# A helical minibinder against ribosomal protein bS16

A tyrosine on a β-strand marks this site, with leucines to one side and arginines and a lysine to the other. It belongs to the target, small ribosomal subunit protein bS16 from Chloroflexota. The binder was a 67-residue design with two helices joined by a loop.

Target sequence: MLKIRLRRVGKKKNPSYRIVVAESSSPRDGAFIDWIGNYDPMVDPPSITVDQDKVAHWISNGAQPTDSVKQLLNSLETNGNAVESAE

Starting binder: QPLSRAELEQRLEDLLNFGRAFLREVEPPGEGEGEEEAEDRREEARNMRRILSRKARRYRRAIAAAQ

Here is the predicted structure of the unmutated complex.
Amino acid sequence: MLKIRLRRVGKKKNPSYRIVVAESSSPRDGAFIDWIGNYDPMVDPPSITVDQDKVAHWISNGAQPTDSVKQLLNSLETNGNAVESAE
Amino acid sequence: QPLSRAELEQRLEDLLNFGRAFLREVEPPGEGEGEEEAEDRREEARNMRRILSRKARRYRRAIAAAQ
């Protein structure tokens, strides 16, 4: 089963994440099929960038976003498309 | 322009919703997980809790000040 999930890439005290499509059987921080966005929780508001065309493509192919990714995507809907949230 | 109370409340809600989902995904042991991977996972969860708690505290203070 394909998942759209967070993959950690940052340092242990300053985490940063990629939003990726991967097999559910793959280790979370292991191999992935596609890199479709980034999430940085260290800034405020958090930096969320996503290629919305890739999201639509993978969901149409049966990829299931994890609950945490769903929350990030919901946040983007209130702040606009793939643009980083700004003050 | 400063954030309204409603905007601050929305940011707090988004933060808490994400935090619950993220920690629910990270805190359980993974399949085939070794001791080293378990410690890394626990540290990641602790760090994310710290980040989220700090941000939540800041939003709550700002909400209280905004009326």

Every structure and outcome here came from computational prediction, with no assay behind it. Each round mutated the parent, meaning the best binder so far, and was judged against it.

## Round 1: F22Q

Introduced into the starting binder, F22Q severely impaired predicted binding. Phe22, on the first helix, had packed against the target's Leu6 and Tyr17, whereas glutamine reached only Leu6. The binder's Phe18 also lost Leu6, suggesting that the aromatic ring supported a shared hydrophobic patch.

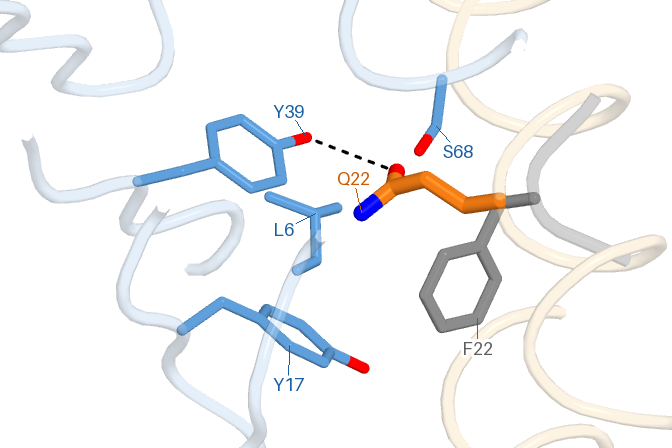
F22Q near the target's Leu6, Tyr17, Tyr39 and Ser68, with the old side chain gray, the new one orange and target residues blue. Here and below, any dashes link polar atoms that lie close in one sampled model; the discussion ignores those that don't recur across predictions.

## Round 2: E44S

The short version for E44S: worse predicted binding. From the second helix, Glu44 had packed on the target's Arg8, hydrogen-bonded to Tyr17 and formed a salt bridge with Arg28. Serine offered only a hydrogen bond to Arg8, probably lacking the reach and charge for the rest.

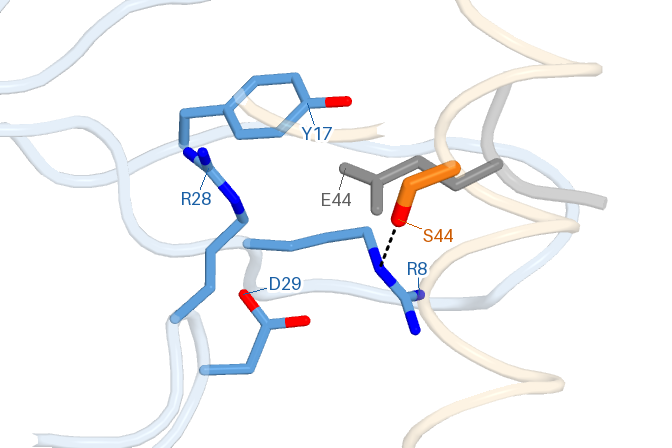
E44S with the target's Arg8, Tyr17, Arg28 and Asp29.

## Round 3: N17D/E44S

The N17D/E44S variant was predicted to perform far worse than the parent. The binder's Asn17 had rested against the target's Gln71 from the first helix, but this variant could not be placed reliably enough to read its contacts. Since E44S alone cost less, the new aspartate probably added to the damage.

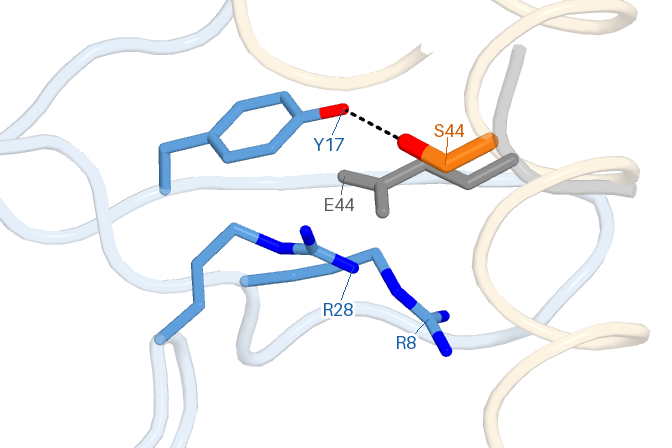
E44S with the target's Arg8, Tyr17 and Arg28.

## Round 4: E25D

In this binder, E25D improved predicted binding. Glu25, on the first helix, had hydrogen-bonded to the target's Ser68 and to the backbone of Asp67 and Ser68. Aspartate kept those bonds and added one to Thr66, while the binder's Glu43 gained a salt bridge with the target's Lys12. The shorter carboxylate seemed to fit the start of this target helix better, despite the like charge of Asp67. This variant became the parent.

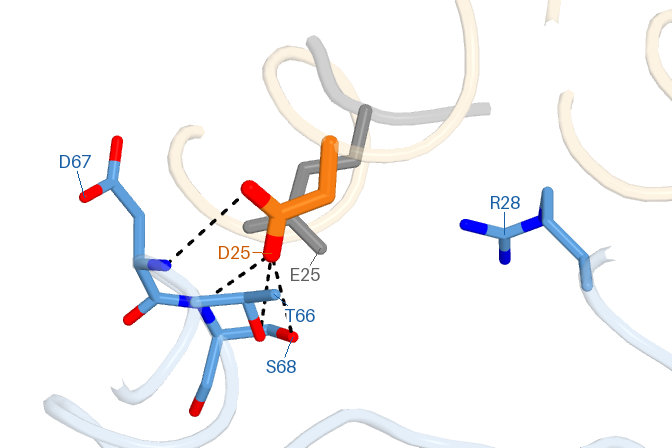
E25D with the target's Thr66, Asp67, Ser68 and Arg28.

## Round 5: D25T/Y59K

For D25T/Y59K, the computed result was much worse binding. The pair removed both the carboxylate bonded to the target's Thr66 and Ser68 and the second-helix tyrosine that packed on and hydrogen-bonded to the target's Asp44. No trustworthy pose emerged, and the blame could not be divided.

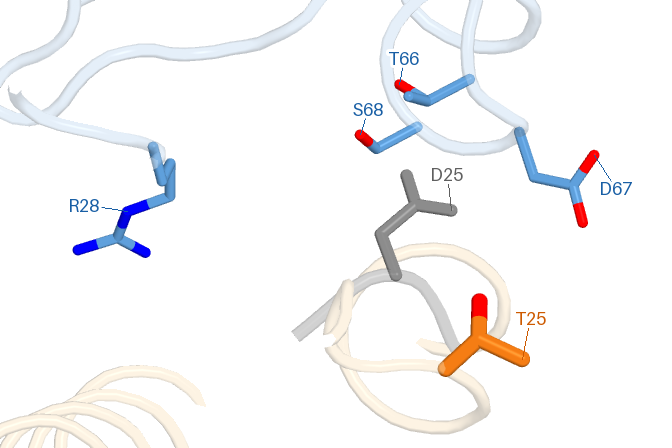
D25T with the target's Thr66, Asp67, Ser68 and Arg28.

## Round 6: E44D

Against the target, the E44D variant fared worse than the parent in the prediction. Aspartate formed salt bridges with the target's Arg8 and Arg28 and kept the Tyr17 hydrogen bond, so the polar contacts did not explain the drop. Lost packing on Arg8, and between the binder's Val26 and Arg28, may have mattered.

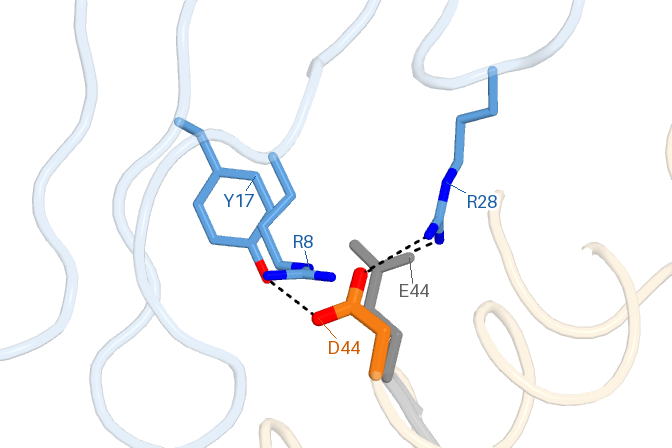
E44D with the target's Arg8, Tyr17 and Arg28.

## Round 7: E31P/K55H

Introduced together, E31P/K55H strengthened modelled binding. On the second helix, His55 kept lysine's hydrogen bonds to the backbone of the target's Pro41 and Val43, and added packing on Asp44 and Pro46. In the loop, Pro31 gave up glutamate's contact with the target's Ser25. A ring that both packs and hydrogen-bonds plausibly suited that proline-rich target loop, although neither mutation was tested alone. Both were carried forward.

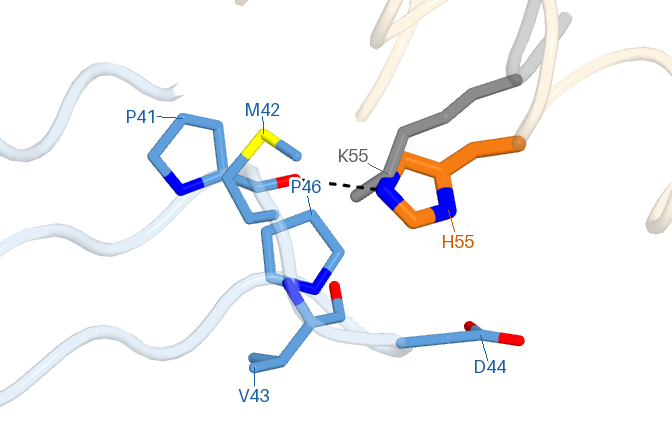
K55H with the target's Pro41, Met42, Val43, Asp44 and Pro46.

## Round 8: E44D/I51M

In short, E44D/I51M made predicted binding much worse. The binder's Asp44 held both arginine salt bridges but lost the hydrogen bond to the target's Tyr17. Ile51, on the second helix, had packed on the target's Pro15, Pro41 and Met42; methionine kept only Met42. The binder's Met48 also lost Tyr17 and Pro41. Poorer packing may have compounded the cost that E44D had shown in an earlier parent.

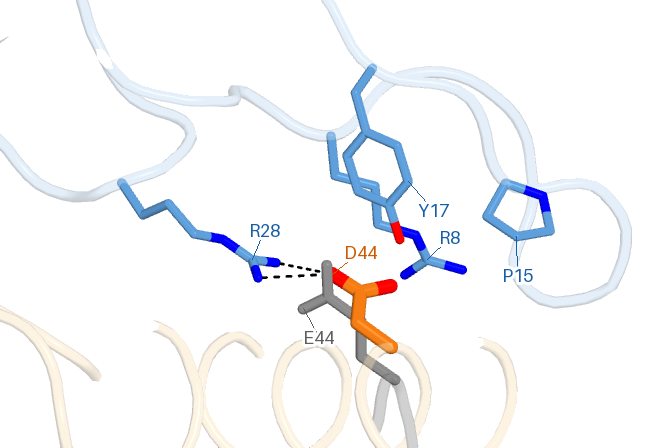
E44D with the target's Arg8, Pro15, Tyr17 and Arg28.

## Round 9: V26M

The V26M variant was computed to bind less well than the parent. Val26, late in the first helix, had only grazed the target's Arg28, and methionine packed against it. That added contact offered no explanation for the decline.

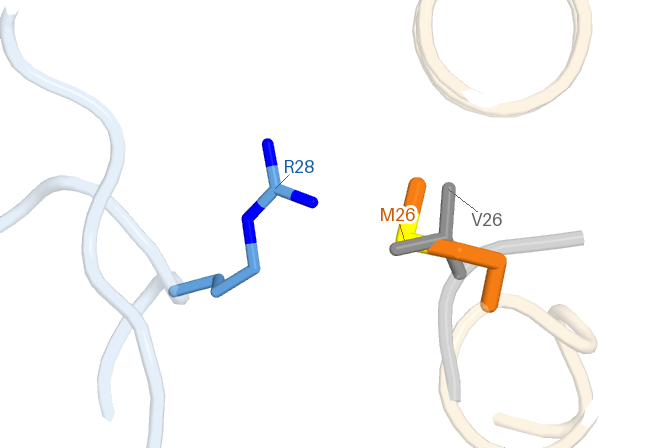
V26M beside the target's Arg28.

## Round 10: E44N

Placed in this binder, E44N impaired predicted binding. Asparagine packed on and hydrogen-bonded to the target's Arg8, but lost glutamate's salt bridges and its bond to Tyr17. A short, neutral amide appeared to be a poor substitute among these arginines.

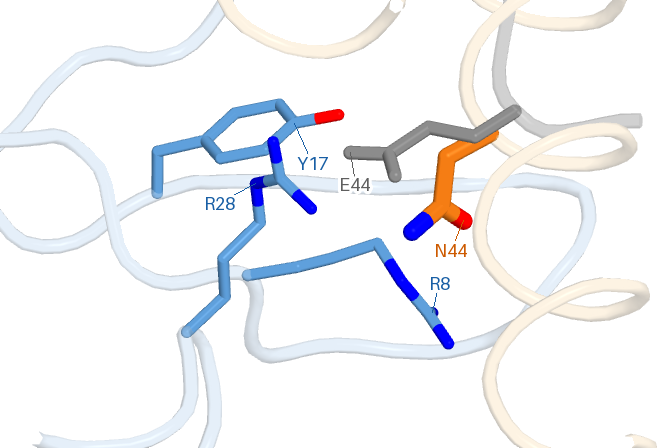
E44N with the target's Arg8, Tyr17 and Arg28.

## Round 11: V26M/P28V

The verdict on V26M/P28V: better predicted binding. Met26 again packed on the target's Arg28, and Val28 in the binder's loop brushed that arginine, where proline had made no lasting contact. The binder's Pro31 also settled against the target's Ser25. Because V26M alone had hurt this same parent, the gain depended on P28V, either by itself or with the methionine. Removing the proline may have let the loop adjust. Both mutations were kept.

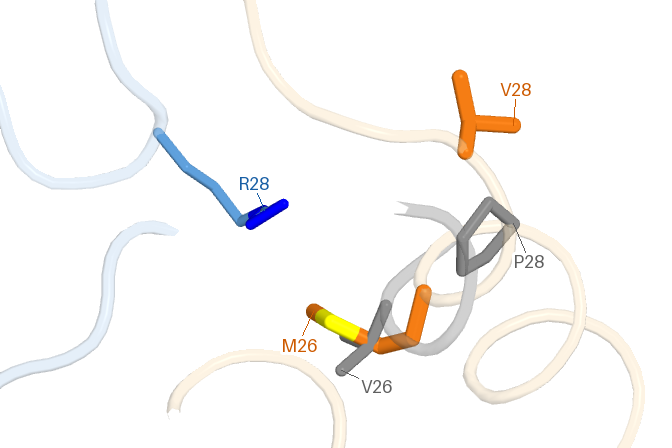
V26M/P28V beside the target's Arg28.

## Round 12: E44L

Against the target, the modelled E44L variant fell short of the parent. Leucine packed on the target's Arg8 and Lys12, but lost the Arg8 salt bridge and all contact with Tyr17. The binder's Asp40 lost its own bridge to Arg8 too. As the serine, aspartate and asparagine variants had also suggested, this position seemed to need length and charge together.

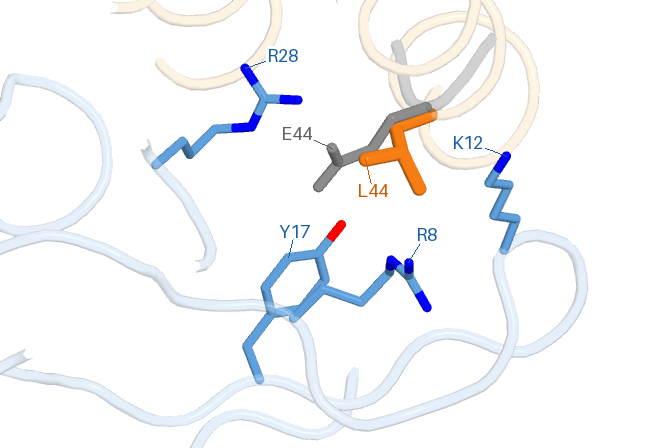
E44L with the target's Arg8, Lys12, Tyr17 and Arg28.

## Round 13: E33N/L52V

When introduced into the parent, E33N/L52V sharply weakened predicted binding. Glu33 in the loop had only skimmed the target's Arg28, as Leu52 in the second helix had Tyr39, and neither replacement held a contact. Packing elsewhere loosened, including the binder's Phe18 against the target's Gln71. These peripheral residues may have supported the binder's shape, but their contacts did not account for so large a loss.

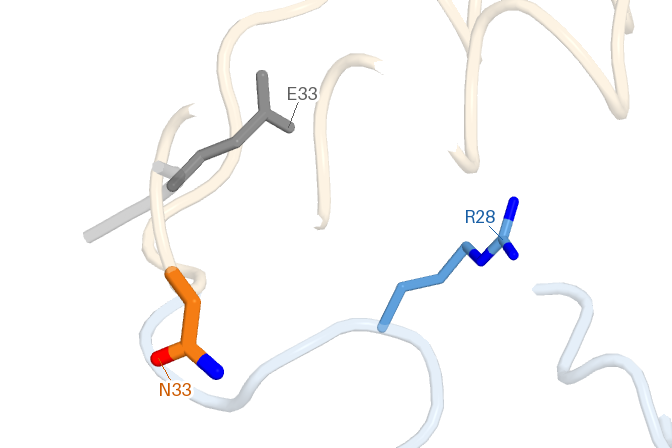
E33N near the target's Arg28.

## Round 14: F22L/P31S

Put briefly, F22L/P31S meant far worse modelled binding. Phe22 had packed on the target's Leu6, Tyr17 and Ser68, whereas leucine scarcely reached Leu6 and Ser68 and missed Tyr17. Ser31 lost proline's contact with the target's Ser25. The result echoed F22Q, hinting that the patch needed the full ring, though P31S may have contributed.

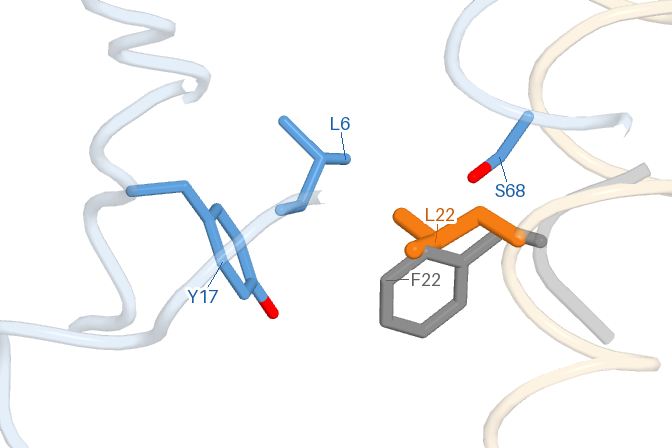
F22L with the target's Leu6, Tyr17 and Ser68.

## Round 15: R24F/D40I

The R24F/D40I variant was expected to perform worse than the parent. Arg24 on the first helix had formed a salt bridge with the target's Asp67, and Asp40 on the second had paired with Arg8 and Lys12. Phenylalanine made only glancing contact with Asp67, and isoleucine held none with the target. Either loss of charge pairing could have been responsible.

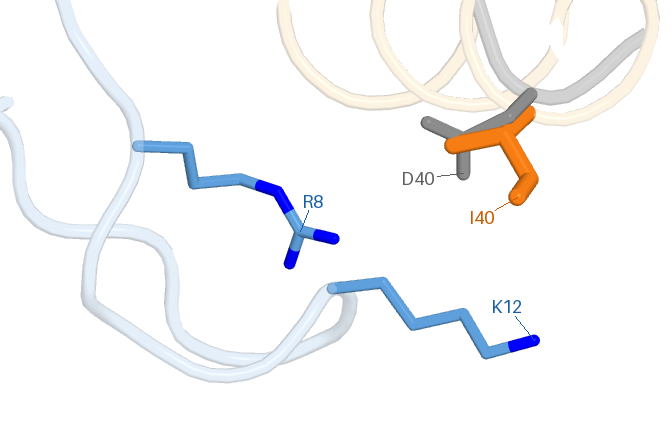
D40I with the target's Arg8 and Lys12.

## Round 16: N17Y/Y59M

In this binder, N17Y/Y59M reduced predicted binding. The new tyrosine at position 17 packed on the target's Gln71, as asparagine had. Met59 lost both the packing and the hydrogen bond that Tyr59 had made with the target's Asp44. That was the more visible cause, but it was not isolated.

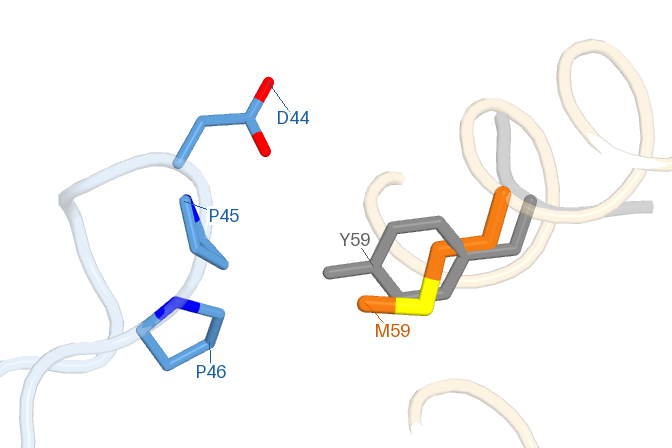
Y59M with the target's Asp44, Pro45 and Pro46.

## Round 17: H55N

The short version for H55N: the model predicted weaker binding. Asparagine lost histidine's backbone hydrogen bonds to the target's Pro41 and Val43 and its packing on Asp44, leaving a faint touch on Pro41. Lysine and histidine had both made those bonds, so asparagine was probably too short.

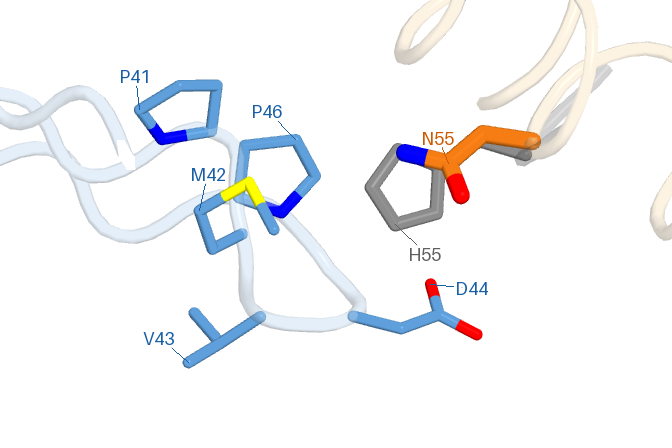
H55N with the target's Pro41, Met42, Val43, Asp44 and Pro46.

## Round 18: L15M/N17V

Against the target, the L15M/N17V variant was predicted to do worse than the parent. On the first helix, Met15 packed on the target's Pro46, which leucine had hardly reached, and Val17 maintained the contact with Gln71. The binder's Tyr59 lost its packing on the target's Asp44, but the contacts gave no clear cause.

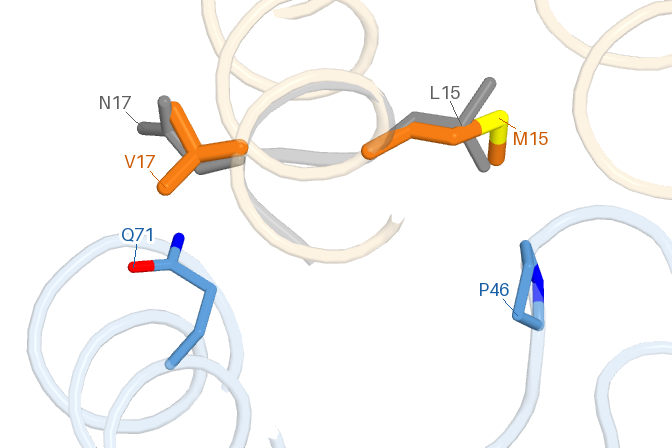
L15M/N17V with the target's Pro46 and Gln71.

## The final design

The best binder came from round 11 and carried E25D/V26M/P28V/E31P/K55H. It was predicted to bind far better than the start, with a confidently modelled interface.

Final binder: QPLSRAELEQRLEDLLNFGRAFLRDMEVPGPGEGEEEAEDRREEARNMRRILSRHARRYRRAIAAAQ

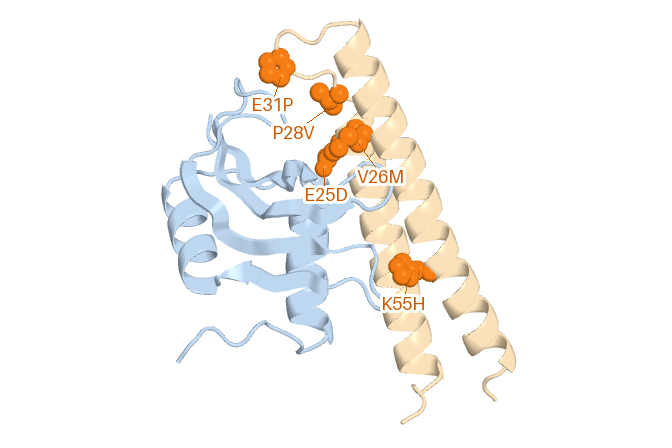
The final complex, with the target pale blue, the binder pale orange and side chains that differ from the start as orange spheres.

## What this target wants

The predictions favored a hydrophobic center with specific polar contacts around it. The binder's Phe22 covered the target's Leu6 and Tyr17, and smaller replacements were associated with large losses. Phe18 and Met48, never mutated, joined Ile51 in packing the surrounding surface.

Around that center, the models preferred a short carboxylate at binder position 25, bonding to the target's Thr66 and Ser68, and a long one at position 44, reaching Arg8 and Tyr17. Along the target loop from Pro41 to Pro46, they favored histidine at 55 over asparagine. Evidence for the binder's Tyr59, Arg24 and Asp40 came only from paired mutations, but supported keeping their hydrogen bonds and salt bridges. Methionine at 26 was favored only alongside valine at 28.

The predictions argued against shrinking Phe22, shortening or neutralizing Glu44, and trading paired charges for hydrophobic side chains. They also cautioned against judging by contacts alone, since an added contact could accompany a loss, and so could changes to residues that hardly met the target.